# Side-chain swaps in a minibinder for an ATPase domain

The starting design is a 73-residue minibinder modelled against an ATP-binding region ATPase domain protein from Natranaerobiales.

Target sequence: MTARWKRIKGLMDELITNSFKAGATVLESKIMDEDDKHIVYVKDNGKGMSEEKLEQAKKLLDQPRRDELEEYYGELAGRTAKNSGLSIVGMMVDEFEIKSEKGQGTEIKLIIYKED

Starting design: SLKEEYEKANKELNDFQAELQKKYPSIKILVVGGMPPEILEYFKNNGVSDEEYKRLTELNAKVEKLFEELMSQ

Backbone model:
Amino acid sequence: MTARWKRIKGLMDELITNSFKAGATVLESKIMDEDDKHIVYVKDNGKGMSEEKLEQAKKLLDQPRRDELEEYYGELAGRTAKNSGLSIVGMMVDEFEIKSEKGQGTEIKLIIYKED
Amino acid sequence: SLKEEYEKANKELNDFQAELQKKYPSIKILVVGGMPPEILEYFKNNGVSDEEYKRLTELNAKVEKLFEELMSQ
Repeated sequence: MTARWKRIKGLMDELITNSFKAGATVLESKIMDEDDKHIVYVKDNGKGMSEEKLEQAKKLLDQPRRDELEEYYGELAGRTAKNSGLSIVGMMVDEFEIKSEKGQGTEIKLIIYKED
Repeated sequence: SLKEEYEKANKELNDFQAELQKKYPSIKILVVGGMPPEILEYFKNNGVSDEEYKRLTELNAKVEKLFEELMSQ
């Protein structure tokens, strides 16, 4: 199993777990494998986020990438506190998009560029 | 193809989850794609039999294995 796969699996698990704990009843997840990047996509039908909660989630996700966590992400994801999970996800990805409205659910897209 | 096997395994997992939702009214979640342990425990805690739980975990493990193989290409 490559280190990249471990990171992608950990990211998917974290997103799914967060949606489940937020009360979602339908969760859709997939990985898209493009020539220069992986895209992790998660969509749920949960309650969504208020504008304030959405801005907080964006701030948690907006982290500089920290390659030193990549090898251990799966183990860390299983042991981290709930509210810190998004910041760890943010440190593992290059770009993110998040859309959420109260009553409409949440969509999260994470972009991980393939290097060298 | 490995992608077709992955999609087929996902469908089997999703169909079984839908079956469990019909049988157990307390189960209100459907996860498309692999399930983390918290969601597997949710099914167990909401009344699925030992045999149903075993099948759910086997279907989920198949999806996760095929995903790993697909991502390793």

The binder's strand, around positions 30 to 32, pairs backbone to backbone with target Thr25, Leu27 and Ser29. Its second helix and nearby loops cover target Asp13, Ile16, Thr17 and Phe20, while its third helix rests against target Trp5, Ile8, Lys9, Ile31 and His38.

Every structure and binding outcome here comes from computation, not measurement. All swaps are in the binder, and each mutant is compared with the baseline, the best design so far.

## Lys18, Val29, Asp32 and Met67

Q: What happens with lysine in place of Ala18, valine in place of Ile29, aspartate in place of Val32 and methionine in place of Phe67?

A: The set is predicted to be very helpful and becomes the baseline. Flexible Met67 keeps target Trp5 and Ile31 and trades Ile8 for Met12, perhaps fitting that greasy patch better. Val29 retains only target Phe20, and Lys18 makes no lasting contact. Asp32 preserves the strand pairing but sits near the like-charged target Glu28. No one swap can take the credit.

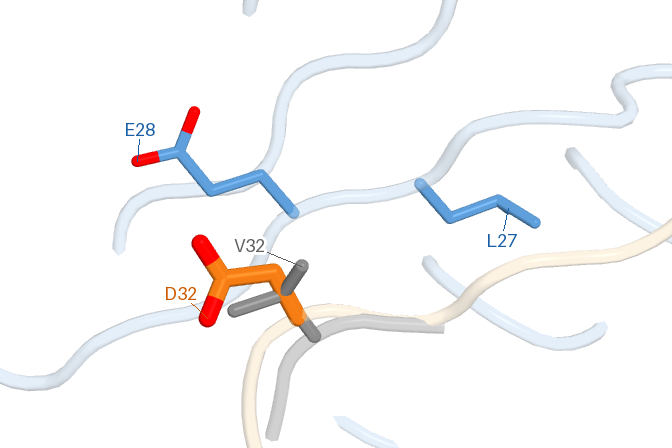
Aspartate in place of Val32 near target Leu27 and Glu28, with the old side chain gray, the new one orange and target residues blue. Only one of the repeated predictions is pictured each time, with dashes for its possible hydrogen bonds; some don't hold up in repeat predictions, and the text doesn't count them.

## Met14, Ile29 and Ile42

Q: How about methionine in place of Asn14, isoleucine in place of Val29 and isoleucine in place of Tyr42?

A: These are predicted to be very harmful, leaving no reliable placement on the target. Val29 and Tyr42 both touch target Phe20 in the baseline, so altering them together may disturb its cover. Asn14 has no steady contact to lose.

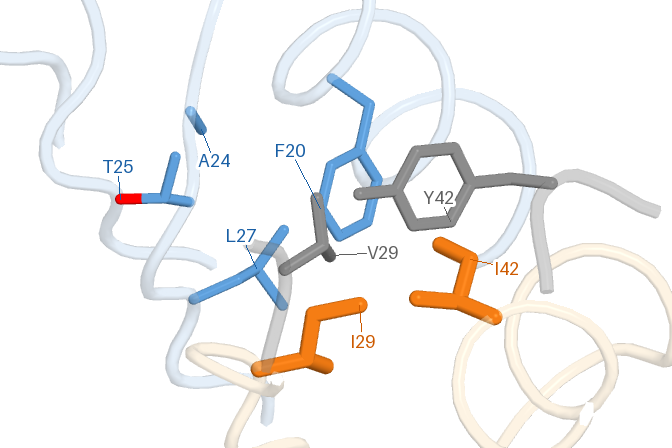
Isoleucine in place of both Val29 and Tyr42, with target Phe20, Thr25 and Leu27.

## Ile31, Val32, Phe42 and Asp68

Q: What follows from isoleucine in place of Val31, valine in place of Asp32, phenylalanine in place of Tyr42 and aspartate in place of Glu68?

A: The mutant is predicted to be harmful. Its packing partners stay the same, Val32 removes the like-charge pairing with target Glu28, and Asp68 adds a hydrogen bond to the backbone of target Thr2. The contacts do not explain the decline.

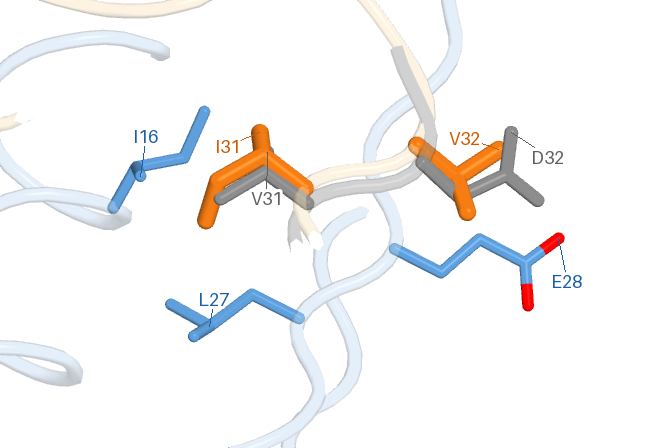
Valine in place of Asp32 and isoleucine in place of Val31, with target Ile16, Leu27 and Glu28.

## Gln30, Ile31, Leu39 and Glu71

Q: What about glutamine in place of Leu30, isoleucine in place of Val31, leucine in place of Ile39 and glutamate in place of Met71?

A: Prediction marks these as very harmful, and the binder's position becomes uncertain. Met71 normally lies against target Trp5, Ile8 and His38, where a carboxylate would probably be costly to bury. The other swaps alter the pairing strand and a contact with target Phe20.

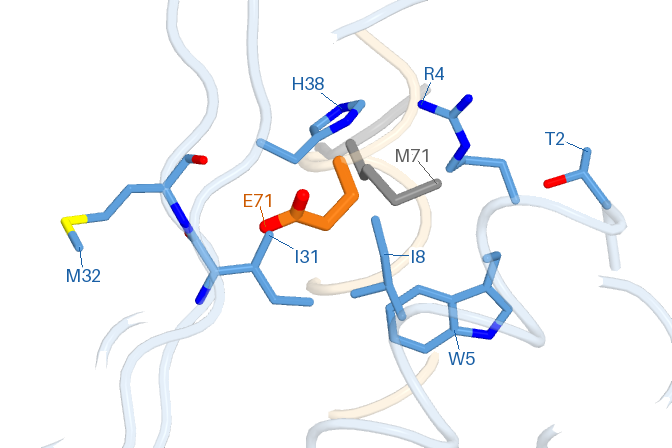
Glutamate in place of Met71, overlaid on the baseline pose, with target Trp5, Ile8 and His38.

## Asp30, Ile31, Tyr64 and Gln68

Q: How does the design fare with aspartate in place of Leu30, isoleucine in place of Val31, tyrosine in place of Glu64 and glutamine in place of Glu68?

A: The combination is predicted to be strongly harmful, with no dependable docking. Aspartate is a poor strand former and may loosen position 30's pairing with target Thr25 and Leu27. Glu64's salt bridge to target Lys9 also goes, though its share is unknown.

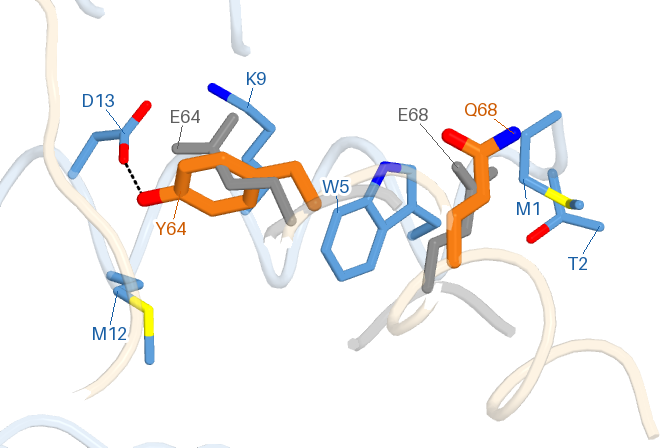
Tyrosine in place of Glu64 and glutamine in place of Glu68, with target Trp5, Lys9 and Asp13.

## Ile29, Glu32 and Ile38

Q: What comes of isoleucine in place of Val29, glutamate in place of Asp32 and isoleucine in place of Glu38?

A: They are predicted to be harmful. Ile29 regains target Thr25 and Leu27, Ile38 adds target Phe20, and Glu32 remains near the negative target Glu28. Extra nonpolar contact does not pay here, for reasons the contacts leave unclear.

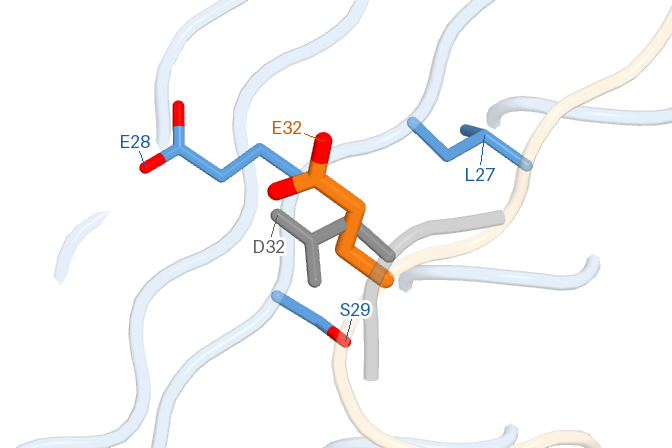
Glutamate in place of Asp32, with target Leu27, Glu28 and Ser29.

## Phe29, Trp31, Ile36 and Leu38

Q: What about phenylalanine in place of Val29, tryptophan in place of Val31, isoleucine in place of Pro36 and leucine in place of Glu38?

A: A very harmful effect is predicted, and no credible complex emerges. Large rings may not fit where the valines meet target Phe20 and Leu27. Losing proline may also relax the loop over target Asp13 and Ile16.

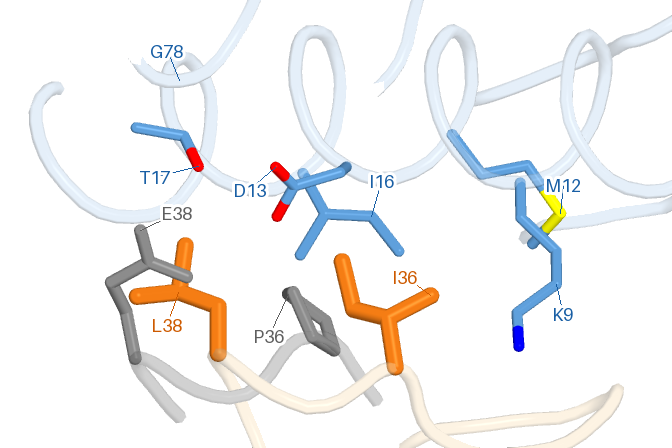
Isoleucine in place of Pro36 and leucine in place of Glu38, with target Asp13, Ile16 and Thr17.

## Leu42, Tyr64 and Gly70

Q: What happens with leucine in place of Tyr42, tyrosine in place of Glu64 and glycine in place of Leu70?

A: These swaps are predicted to be helpful, and all three enter the baseline. Position 64 gives up its salt bridge to target Lys9 but escapes the like charge of target Asp13. Tyrosine hydrogen-bonds to that aspartate and packs against target Trp5 and Lys9, a plausible though unisolated source of the gain. The earlier Tyr64 mutant may therefore have suffered from its other swaps. Leu42 keeps target Phe20, position 70 still only grazes target Asp33, and Val29 picks up target Thr25.

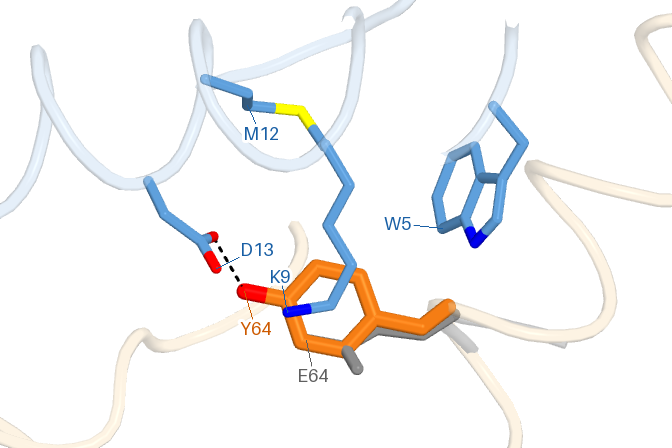
Tyrosine in place of Glu64, with target Trp5, Lys9 and Asp13.

## Ser32, Gly38, Ile42 and Phe64

Q: How about serine in place of Asp32, glycine in place of Glu38, isoleucine in place of Leu42 and phenylalanine in place of Tyr64?

A: This mutant is predicted to be very harmful. Ser32 stays paired, but Gly38 loses a hydrogen bond and packing with target Thr17, and Ile42 lets go of target Phe20. Phe64 lacks the hydroxyl that bonds to target Asp13. These losses along one target helix probably add up.

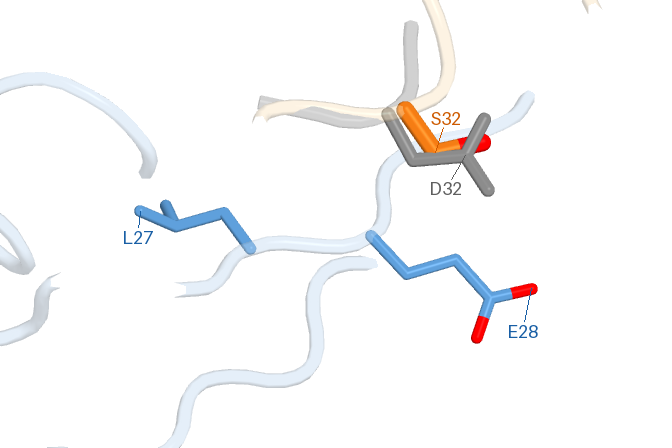
Serine in place of Asp32, with target Leu27 and Glu28.

## Ile29, Val39 and Glu64

Q: What follows from isoleucine in place of Val29, valine in place of Ile39 and glutamate in place of Tyr64?

A: The trio is predicted to be strongly harmful. Glu64 restores the salt bridge to target Lys9, but loses target Trp5 and faces target Asp13 with a like charge, seemingly a poor trade. Ile29 adds target Leu27 and Val39 keeps target Phe20, while Glu38 stops packing against target Thr17.

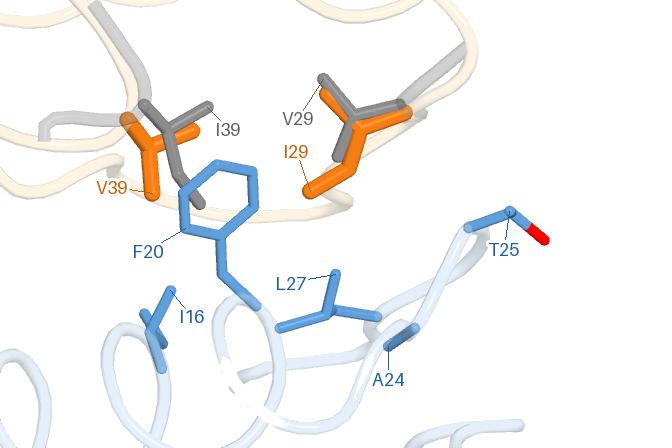
Isoleucine in place of Val29 and valine in place of Ile39, with target Ile16, Phe20 and Leu27.

## Gln28, Lys30, Pro31 and Phe64

Q: What about glutamine in place of Lys28, lysine in place of Leu30, proline in place of Val31 and phenylalanine in place of Tyr64?

A: Together they are predicted to be very harmful. The strand slides: Gln28 now pairs with target Leu27, Lys30 with target Leu27 and Ser29, and Asp32 with target Ile31. Val29 leaves target Phe20, and Phe64 cannot bond to target Asp13. Proline, which suits strands poorly, may drive the slip.

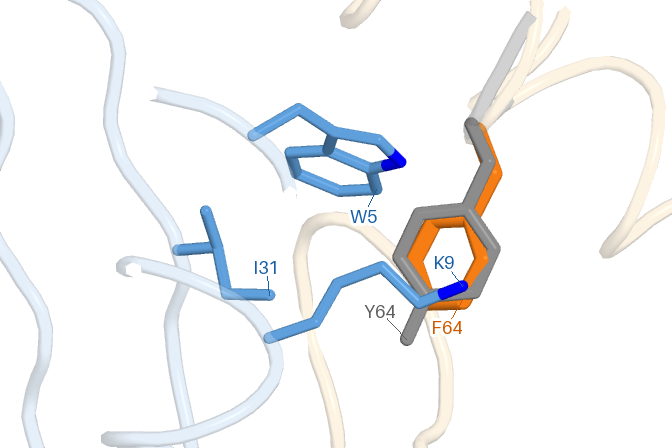
Phenylalanine in place of Tyr64, with the old binder overlaid on the new pose beside target Trp5, Lys9 and Ile31.

## Ala36, Phe68 and Tyr71

Q: What comes of alanine in place of Pro36, phenylalanine in place of Glu68 and tyrosine in place of Met71?

A: The change is predicted to be very harmful, and the binder finds no convincing seat. Met71 nestles among target Arg4, Trp5, Ile8, Ile31 and His38, where a rigid ring may fit badly. Phe68 adds bulk near target Trp5, and Ala36 removes the proline covering target Ile16.

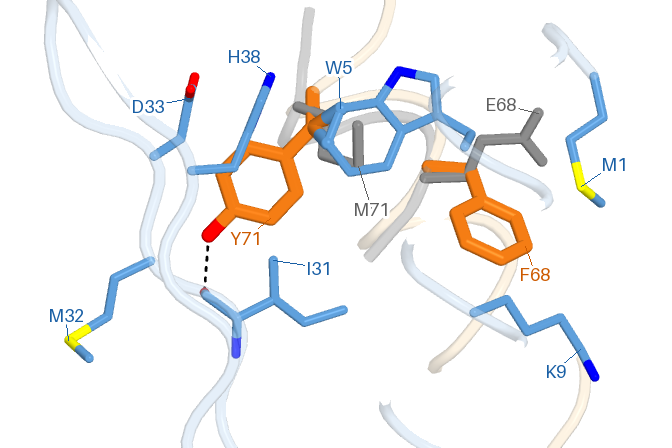
Tyrosine in place of Met71 and phenylalanine in place of Glu68, with target Trp5, Ile31 and His38.

## Trp38, Val39, Leu68 and Lys71

Q: How does the design fare with tryptophan in place of Glu38, valine in place of Ile39, leucine in place of Glu68 and lysine in place of Met71?

A: Strongly harmful is the prediction, with no trustworthy binding arrangement. Lysine brings charge to methionine's largely nonpolar site near the positive target Arg4, a likely mismatch. Trp38 also removes the carboxylate that bonds to target Thr17.

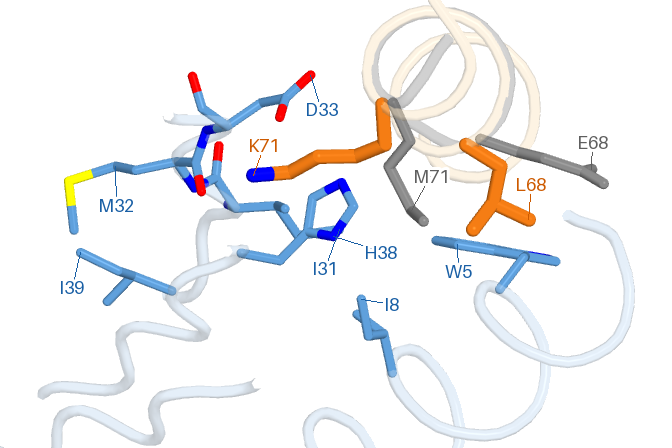
Lysine in place of Met71 and leucine in place of Glu68, overlaid on the baseline pose, with target Trp5, Ile8 and His38.

## Ile32, Val64 and Ala68

Q: What happens with isoleucine in place of Asp32, valine in place of Tyr64 and alanine in place of Glu68?

A: These are predicted to be harmful. Ile32 stays paired, and both smaller side chains still reach target Trp5, but Val64 cannot bond to target Asp13. Val31 moves from target Leu27 to Ile16, and packing against target Thr17 and Thr25 thins. Relieving the like charge at position 32 apparently does not compensate.

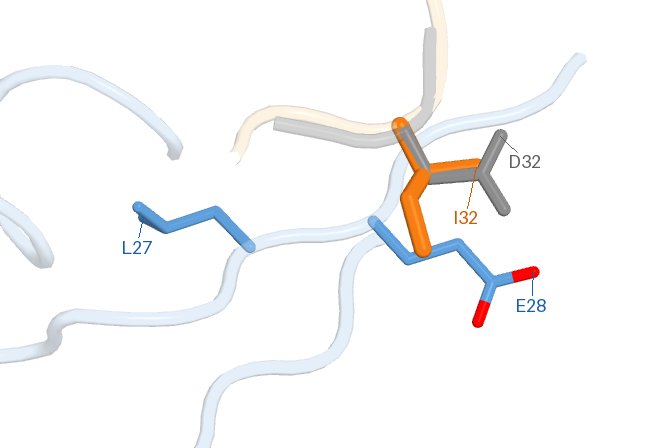
Isoleucine in place of Asp32, with target Leu27 and Glu28.

## Gln28, Trp30, Gln38 and Val68

Q: How about glutamine in place of Lys28, tryptophan in place of Leu30, glutamine in place of Glu38 and valine in place of Glu68?

A: The set is predicted to be very harmful and yields no well-defined complex. Tryptophan may disturb the strand beside target Thr25 and Leu27, and valine, a weak helix former, may unsettle the helix at target Trp5. The cause remains uncertain.

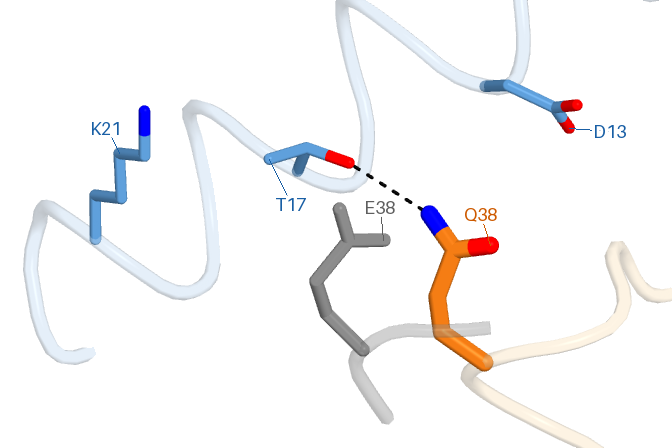
Glutamine in place of Glu38, with target Asp13, Thr17 and Lys21.

## Gln28, Arg30, Tyr38 and Pro39

Q: What about glutamine in place of Lys28, arginine in place of Leu30, tyrosine in place of Glu38 and proline in place of Ile39?

A: Again the swaps are predicted to be very harmful, leaving the docking unresolved. Proline may distort the helix that presents positions 38 and 39 to target Thr17 and Phe20, while arginine alters the pairing strand.

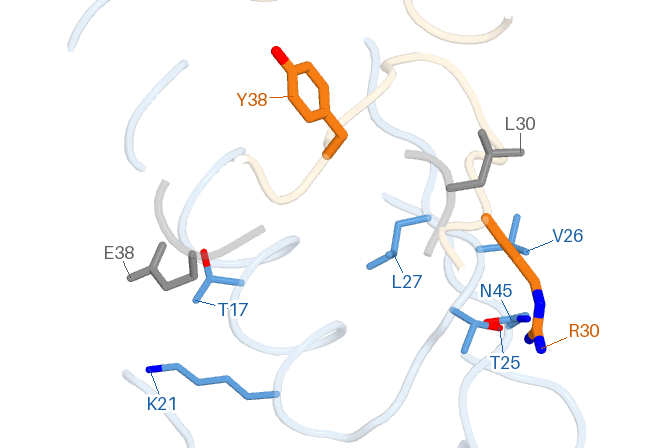
Arginine in place of Leu30 and tyrosine in place of Glu38, overlaid on the baseline pose, with target Thr17, Lys21, Thr25 and Leu27.

## Glu42, Met64 and Ala67

Q: What follows from glutamate in place of Leu42, methionine in place of Tyr64 and alanine in place of Met67?

A: This mutant is predicted to be strongly harmful. Ala67 keeps target Trp5 but loses Met12 and Ile31, probably leaving a gap. Met64 picks up target Met12 but gives up Trp5 and the bond to Asp13. Glu42 sets a charge against the nonpolar target Phe20. New backbone bonds to target Ser29 do not make up the difference.

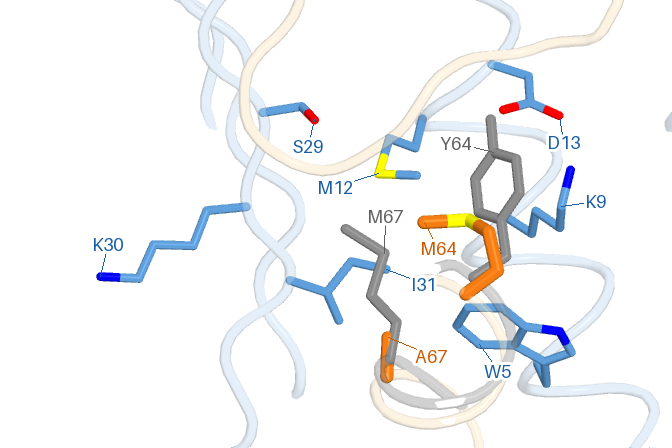
Methionine in place of Tyr64 and alanine in place of Met67, with target Trp5, Met12, Asp13 and Ile31.

## The resulting design

The best design carries Lys18, Val29, Asp32, Leu42, Tyr64, Met67 and Gly70. Its interface is modelled with confidence, and its predicted binding is far better than that of the start.

Final sequence: SLKEEYEKANKELNDFQKELQKKYPSIKVLVDGGMPPEILELFKNNGVSDEEYKRLTELNAKVYKLMEEGMSQ

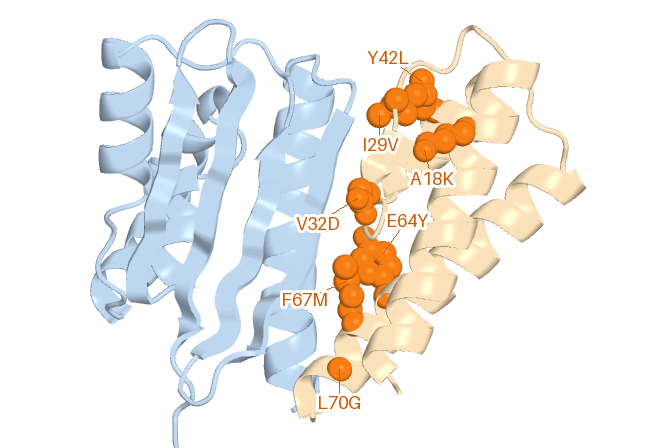
The final complex, with the target pale blue, the binder pale orange and side chains that differ from the start as orange spheres.

## What this target wants from a binder

Because swaps come in groups, these preferences are inferences. The predictions favor an intact strand of Leu30, Val31 and Asp32, paired with target Thr25, Leu27 and Ser29, even with target Glu28 nearby. They favor aliphatic side chains around target Phe20 (Val29, Ile39 and Leu42), Pro36 over target Ile16, and Glu38 bonding to target Thr17.

On the third helix, they favor Tyr64, which offers a ring to target Trp5 and Lys9 and a hydroxyl to target Asp13. Flexible, nonpolar Met67 and Met71 suit the patch around target Trp5 and Ile31, with Glu68 alongside.

They disfavor mutants with proline or bulky rings in the strand, charge at position 42, charge or a ring at 71, a tiny side chain at 67, or anything tried at 64 that lacks tyrosine's hydroxyl.